# Side-chain edits in a nanobody against arsenate reductase

The starting design was a 123-residue nanobody (VHH), modelled with all three CDR loops against a mostly helical patch of arsenate reductase from Pseudomonadota.

Target sequence: MNTVIYGIPNCDSVKKARSWFESQDLSYTFIDFRKTAPSPLQVGNWIAAVGEKVLLNKRSTTWKNLSDDDRLKAEKGNALALLVAHPTLIKRPVLEHEGATTVGFNATDYATKFGR

Starting design: EVQLVESGGGLVQPGGSLRLSCAASGFRFRFVAMSWVRQAPGKGLEWIGRIYASGSTDYNPSLESLVTISRDNSKNTLYLQMNSLRAEDTATYYCARVNYALAYLLELGLDYWGQGTTVTVSS

The predicted pose of the binder on its target:
């Protein structure tokens, strides 16, 4: 089964995740959110996995530049449309492996997931 | 075929506690979000809360102190623990599957519903 890492290549957490995979000699596909935006179906599956509160990156420049109305809608549980329209709001990296989804990099969690 | 079967309802006295179960089959339960919804006699649907595949939860703020949603992915079972029950908690309780891809077309974003289990809170 394929392992896919989504994110922005210059993000520190994404760099750490990719370096971890390479150090473990594990294969993965990297998808840049800015070049290949995720579909509504993909974002929906990610929200189902971790929740929109976890998936929203409130530290991003995109979040800081949103209108007050858009921020309120996202905080009131209407995040799908917003995340599809603004992929940079998605917390990174997003890891898909064997049907499961995680967000953010944690070396211990990754080691457990891949039996290391 | 998707099936959701609630159980654990019944008569309970005010102040009591009750744990409802929802047995799920016909889909990959461990990867989807699930919700509990209730409907008091003669009233509309009231969303109770949602549990994500990760185990994280979101609750209706008015009910957050009274309910706990949990899941056991090894048993394909969803739970609702209710405490300090009051007469106004008398309702039919439904478990339902969340579908984010069709959320704009579905009532409360829920594509499959159980038949419900009735909880009556009375002296």
């Amino acid at each position: 089964m394929n392992t896919v890492i989504y994110g922005i290549p210059n993000c520190d957490s994404v760099k750490k995740a990719r370096s971890w995979f390479e150090s473990q000699d594990l294969s993965y596909t990297f998808i840049d959110f800015r070049k290949t935006a995720p579909s509504p179906l993909q974002v929906g599956n990610w929200i189902a996995a971790v929740g929109e509160k976890v998936l929203l990156n409130k530290r991003s420049t995109t979040w800081k530049n949103l209108s007050d109305d858009d921020r309120l809608k996202a905080e009131k549980g209407n995040a799908l449309a917003l995340l599809v329209a603004h992929p940079t709001l998605i917390k990174r990296p997003v890891l898909e492996h064997e049907g499961a989804t995680t967000v953010g990099f944690n070396a211990t969690d990754y080691a457990t997931k891949f039996g290391r | 075929e998707v099936q959701l079967v609630e159980s654990g309802g019944g008569l309970v006295q005010p102040g009591g506690s009750l744990r409802l179960s929802c047995a799920a089959s016909g889909f990959r339960f461990r990867f989807v979000a699930m919700s509990w919804v209730r409907q008091a006699p003669g009233k509309g649907l009231e969303w109770i809360g949602r549990i994500y595949a990760s185990g994280s939860t979101d609750y209706n703020p008015s009910l957050e102190s009274l309910v706990t949603i949990s899941r056991d992915n090894s048993k394909n079972t969803l739970y609702l623990q209710m405490n300090s029950l009051r007469a106004e908690d008398t309702a039919t309780y439904y478990c339902a599957r969340v579908n984010y891809a069709l959320a704009y077309l579905l009532e409360l974003g829920l594509d499959y519903w159980g038949q419900g289990t009735t909880v009556t809170v009375s002296s």

Numbering runs sequentially along each chain and follows no antibody scheme. In the binder's CDR2, Y52 lay against target I47, A48, V50 and G51, while A53 and S54 made backbone hydrogen bonds to target A48 and A49, respectively. Binder D58 formed a salt bridge with target K53. From CDR1, F31 rested on target G99 and A100, and A33 on target A48. From CDR3, Y100 covered target G44, I47 and A48, and Y104 reached target L80.

Structures and binding changes alike came from a computer model's assessment of each interface, not from measurements. Each design was compared with the reference, meaning the best design up to that point.

## 1. F31R and D58N

Binder F31 had rested on target G99 and A100, and D58 had paired with target K53. Computed binding went down, and the nanobody could not be placed reliably. Losing either the aromatic contact or the charge pair could have been responsible, since the edits came together.

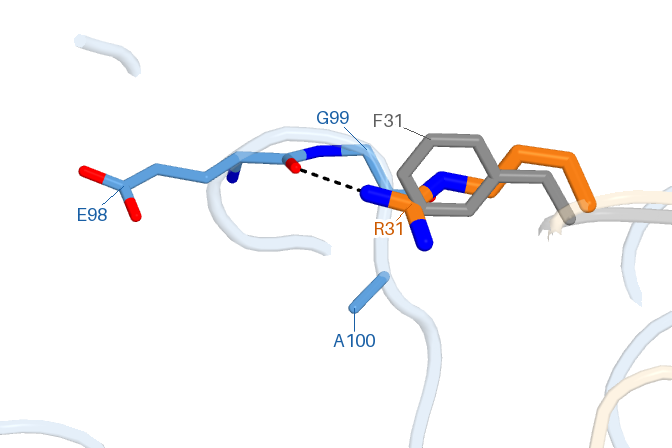
Binder edit F31R beside target E98, G99 and A100, with the old side chain gray, the new one orange and target residues blue. Each close-up shows one of several predicted models, with close polar atoms joined by dashes; some don't hold up in repeat predictions, and the text doesn't count them.

## 2. F31Y and A53G

In the reference, F31 touched target G99 and A100, while A53 hydrogen-bonded to target A48 and leaned on A49. This pair lowered computed binding and left the pose uncertain. Glycine can still make backbone hydrogen bonds, but it lacks the methyl group and may have loosened CDR2. The added tyrosine hydroxyl could also have been at fault.

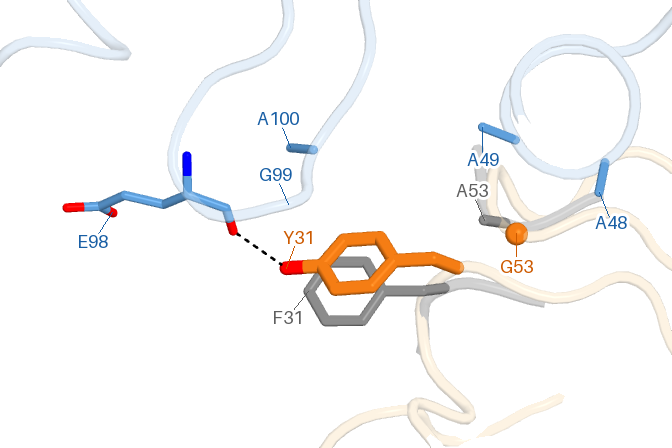
Binder edits F31Y and A53G near target A48, A49, G99 and A100.

## 3. S54A

Binder S54 had held the backbone of target A49 through both its own backbone and its hydroxyl. With alanine there, computed binding went down. No dependable pose emerged, but a reasonable inference is that this version of CDR2 relied on the hydroxyl as a polar anchor.

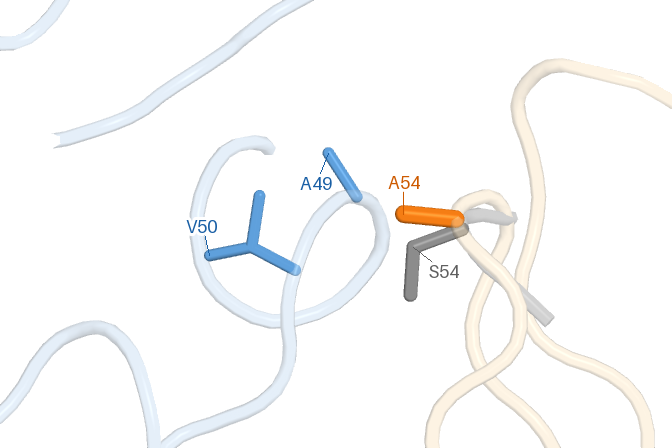
Binder edit S54A beside target A49 and V50.

## 4. V32Y and A53Y

Binder V32 had only grazed target A48, whereas A53 sat directly against target A48 and A49. Computed binding fell, and the model settled on no clear arrangement. Where two backbones come close enough to hydrogen-bond, there is often little room for a ring, so crowding at binder position 53 is plausible, although Y32 may have contributed.

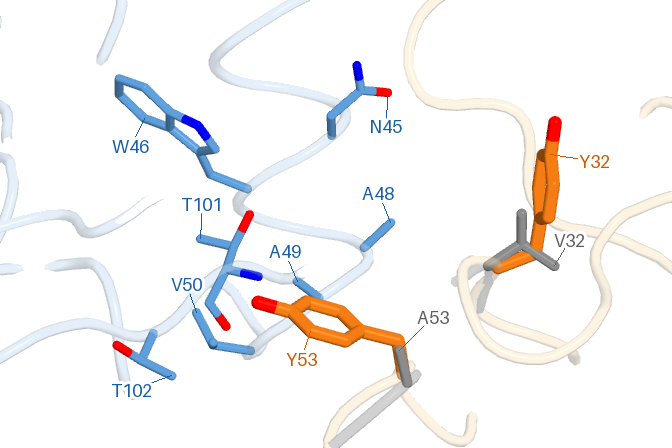
Binder edits A53Y and V32Y laid onto the earlier design's pose, near target N45, W46, A48 and A49.

## 5. S54W and Y100I

Binder S54 had bonded to target A49, and Y100 had covered target G44, I47 and A48. The result was a drop in computed binding, with no trustworthy pose. Tryptophan put bulk in place of a hydroxyl, and isoleucine gave up a broad aromatic face, so either might have spoiled the fit. The starting design remained the reference.

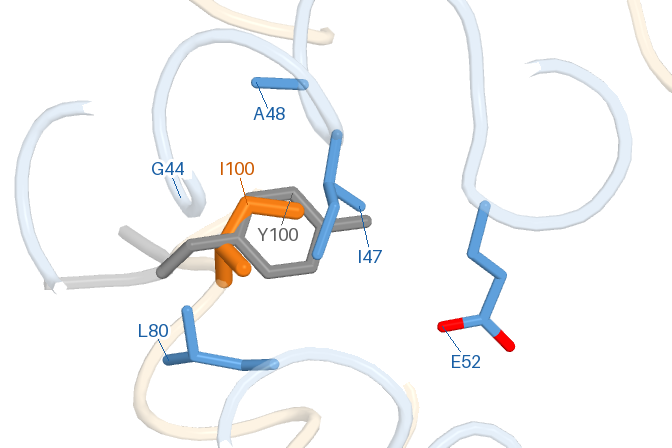
Binder edit Y100I with target G44, I47 and A48.

## 6. S54A and S56N

Binder S54 had hydrogen-bonded to target A49, while S56 had no stable contact with the target. Computed binding went up, and both edits were carried into the new reference.

A54 kept the backbone bond to target A49, and N56 gained a hydrogen bond to the backbone of target V50. Because S54A alone had lowered computed binding in design 3, the credit goes to S56N, at least alongside A54. Asparagine reaches farther than serine, and its amide probably supplied an anchor that outweighed the lost hydroxyl.

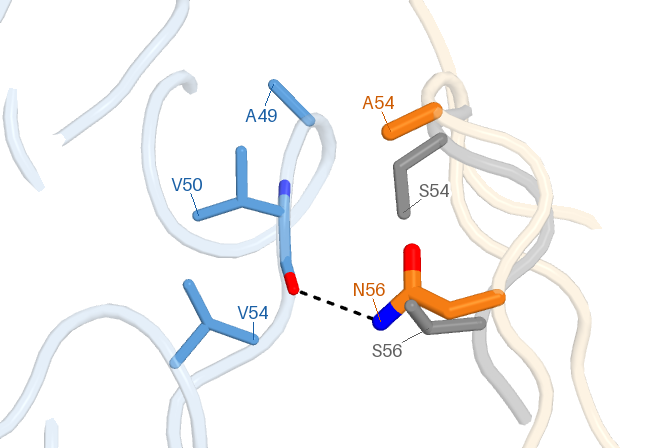
Binder edits S54A and S56N near target A49, V50 and V54.

## 7. F31W and A54W

Binder F31 had lain on target G99 and A100, and A54 had met target A49 backbone to backbone. Computed binding went down sharply, and the complex could not be modelled with confidence. Both edits added bulk, and one or both indole rings may have held the nanobody too far out for the CDR2 hydrogen bonds to form.

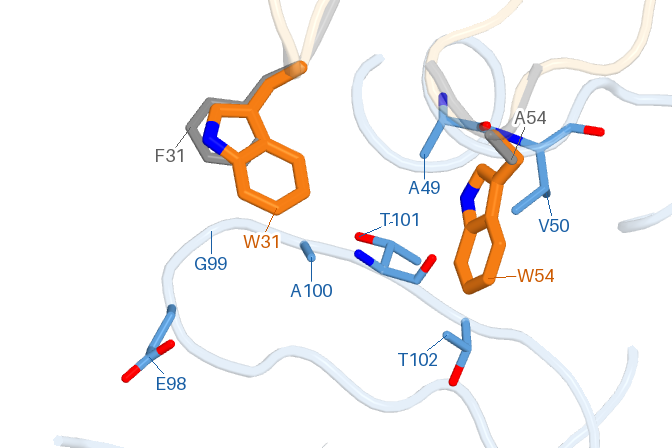
Binder edits F31W and A54W overlaid on the earlier design's pose, with target A49, V50, G99 and A100.

## 8. F31R and N56S

Binder F31 had contacted target G99 and A100, and N56 had bonded to the backbone of target V50. A large fall in computed binding followed, without a reliable pose. Restoring S56 left CDR2 with neither the S54 hydroxyl nor the N56 amide, as in design 3. That likely explains part of the loss, and arginine may have added to it.

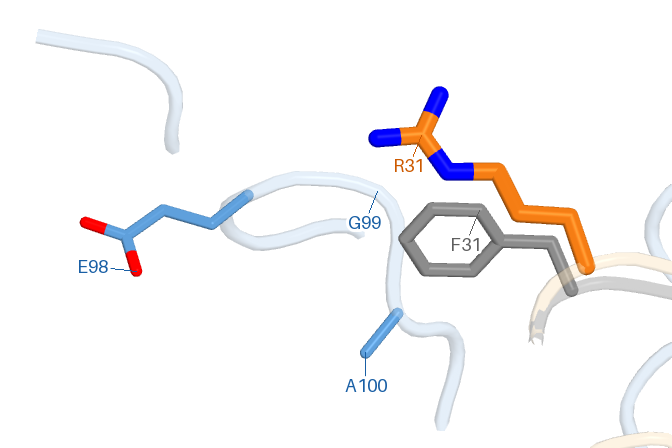
Binder edit F31R next to target E98, G99 and A100.

## 9. A101V and Y104L

Neither binder A101 nor Y104 touched the target consistently in the reference, although Y104 had reached target L80 in the starting design. Computed binding rose, and this design became the reference.

V101 brushed target P40, L41 and L80, and L104 settled against target L80 and A81. Aliphatic side chains suit these nonpolar residues, so better hydrophobic contact is one possible reason. Removing the tyrosine could also have helped, and the pair did not separate these effects.

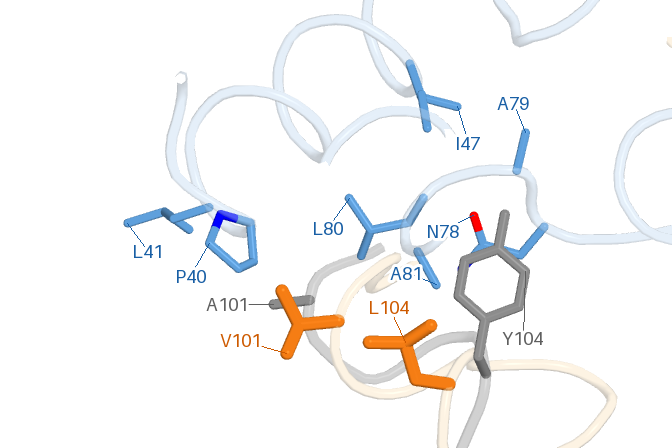
Binder edits Y104L and A101V near target P40, L41, L80 and A81.

## 10. L104G

Binder L104 had rested against target L80 and A81. Removing its side chain sent computed binding up, and G104 was carried forward in the reference.

Glycine made no lasting target contact, so the contacts do not explain the gain. Its backbone freedom may have let CDR3 sit more comfortably. The result also suggests that the leucine contact need not have caused the rise in design 9.

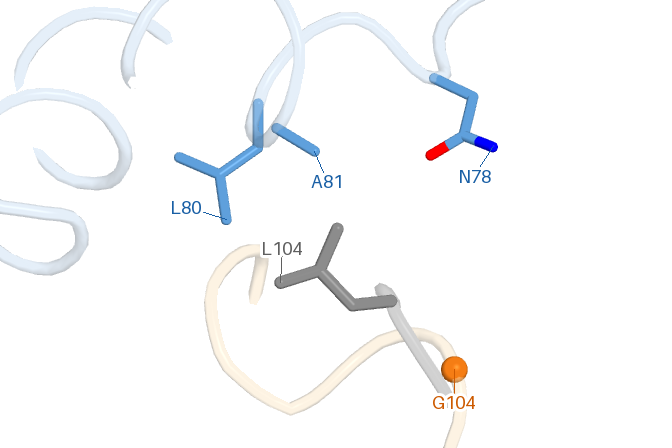
Binder edit L104G beside target N78, L80 and A81.

## 11. A54S and A103L

Binder A54 had made a backbone bond to target A49, and A103 had no regular partner on the target. Computed binding dropped steeply.

S54 kept the backbone bond and regained its hydroxyl bond to target A49, while L103 skimmed target G77 and N78. These added contacts do not account for the loss. Leucine may have been poorly buried or have shifted CDR3, but serine might also have been less suitable with N56 present.

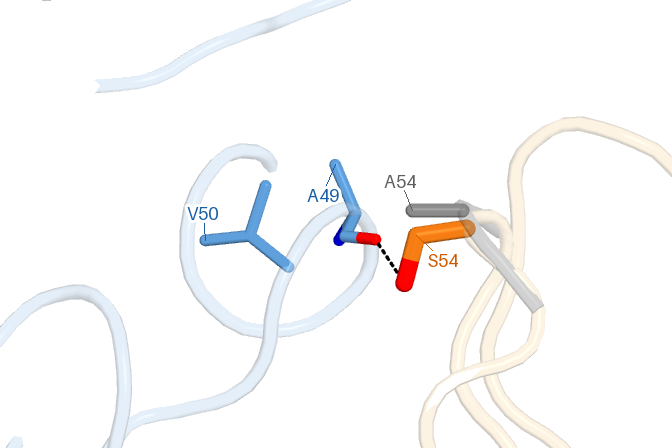
Binder edit A54S with target A49 and V50.

## 12. A33Y and Y100I

Binder A33 and Y100 had both touched target A48, with Y100 also covering target I47. Computed binding went down by a wide margin, and the nanobody's placement became uncertain. A small residue and a flat ring had shared this stretch of helix, so enlarging one and shortening the other probably disturbed their fit. As in design 5, Y100I was not tested alone.

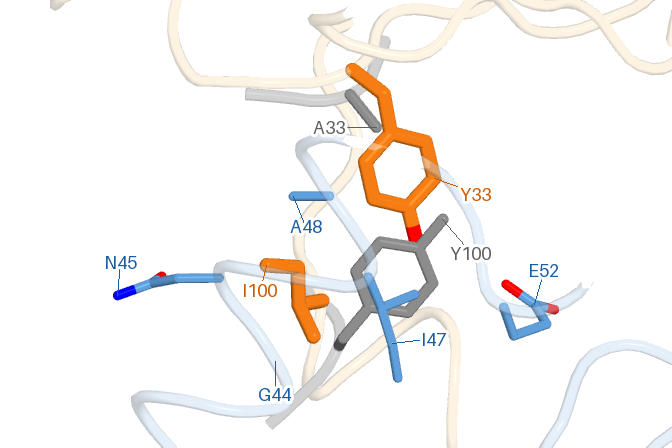
Binder edits Y100I and A33Y around target G44, N45, I47 and A48.

## 13. N56S and D58I

Binder N56 had bonded to the backbone of target V50, and D58 had formed the salt bridge with target K53. Computed binding fell far below that of the reference, and no convincing pose was found. Serine had made no stable contact at binder position 56 before, and isoleucine cannot pair with lysine, so CDR2 likely lost both polar anchors.

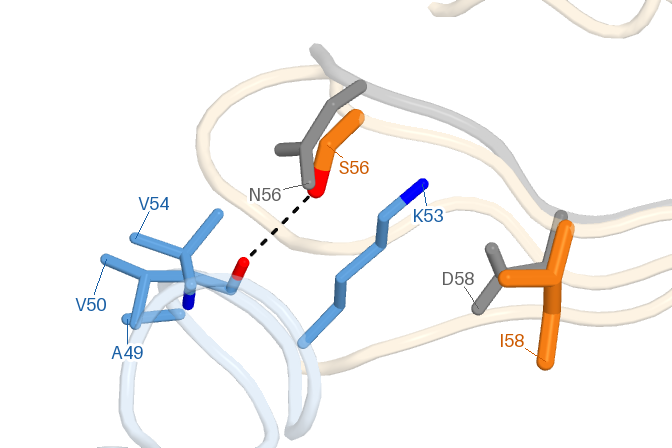
Binder edits N56S and D58I near target A49, V50, K53 and V54.

## 14. Y52E and A53Y

Binder Y52 had lain across target A48, V50 and G51, and A53 had made backbone bonds to target A48 and A49. Together the edits brought computed binding down heavily, leaving no pose firm enough to interpret. Glutamate would put a charge against a largely nonpolar surface, and tyrosine at binder position 53 may have crowded the helix, as suspected in design 4.

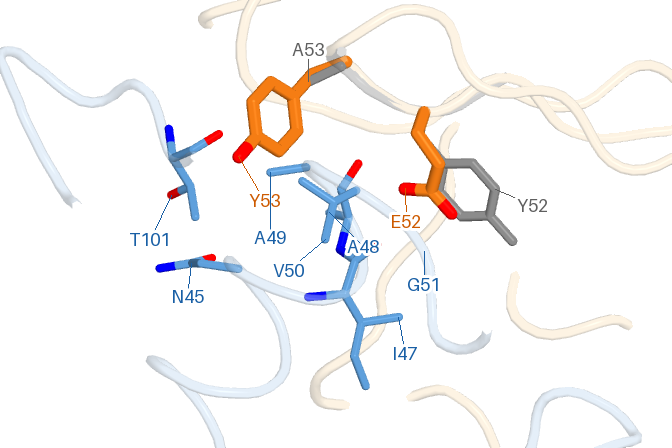
Binder edits A53Y and Y52E placed on the earlier design's pose, with target I47, A48, A49, V50 and G51.

## 15. A54M and V101I

Binder A54 had bonded to the backbone of target A49, and V101 by now sat against target L41. Computed binding went down.

M54 kept the backbone bond and added contact with target V50, while I101 touched both target P40 and L41. The extra contact leaves the decline unexplained, though fitting either larger side chain may have strained its loop.

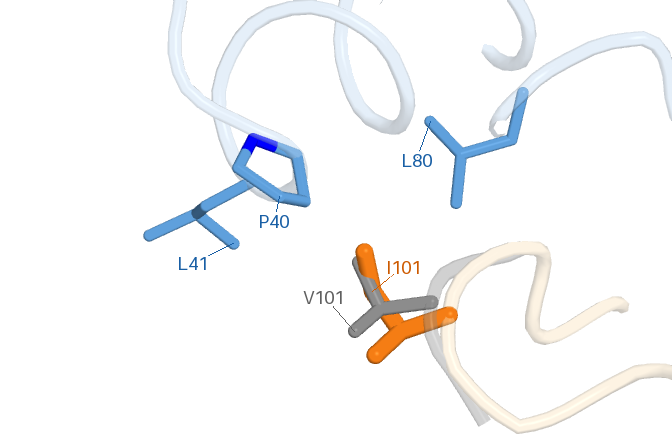
Binder edit V101I beside target P40, L41 and L80.

## 16. Y52H and Y100N

Binder Y52 had covered target A48, V50 and G51, and Y100 had covered target I47 and A48. There was a large decrease in computed binding, and the binding mode was unresolved. Both replacements are smaller and more polar than tyrosine, so they probably buried less of the nonpolar surface around target A48.

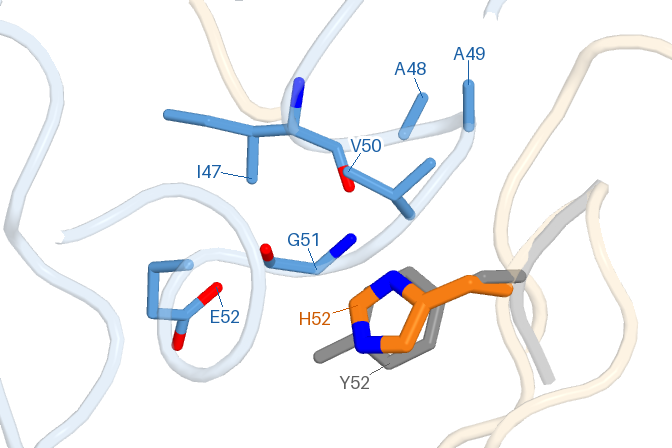
Binder edit Y52H with target I47, A48, V50 and G51.

## The best design and what this target wants

Design 10 was the best overall, carrying S54A, S56N, A101V and Y104G relative to the start. Its computed binding was far above that of the starting design, and its interface was predicted with moderate confidence.

Final design: EVQLVESGGGLVQPGGSLRLSCAASGFRFRFVAMSWVRQAPGKGLEWIGRIYAAGNTDYNPSLESLVTISRDNSKNTLYLQMNSLRAEDTATYYCARVNYVLAGLLELGLDYWGQGTTVTVSS

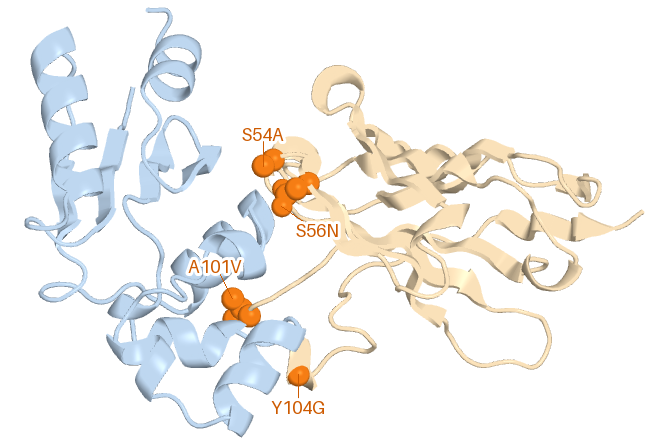
The whole final complex, with the target pale blue, the binder pale orange and side chains that differ from the start as orange spheres.

The predictions favor a binder that fits closely around target I47 to G51. Binder Y52 and Y100 provided aromatic cover, while small residues at 33, 53 and 54 sat close in, the last two bonding backbone to backbone with the target. Beside this core, the favored polar groups were an asparagine at binder position 56 for the backbone of target V50, and an aspartate at 58 for target K53. At the edges, the best design had F31 on target G99, V101 on target L41, and glycine at 104, which outperformed leucine without any stable contact.

The predictions argue against bulky residues at binder positions 33, 53 and 54, against replacing the aromatics at 31, 52 and 100, and against stripping CDR2 of its polar anchors. Most of those warnings rest on paired edits, so they are less certain for any single position. Side chains that simply touched more of this target did not reliably raise computed binding.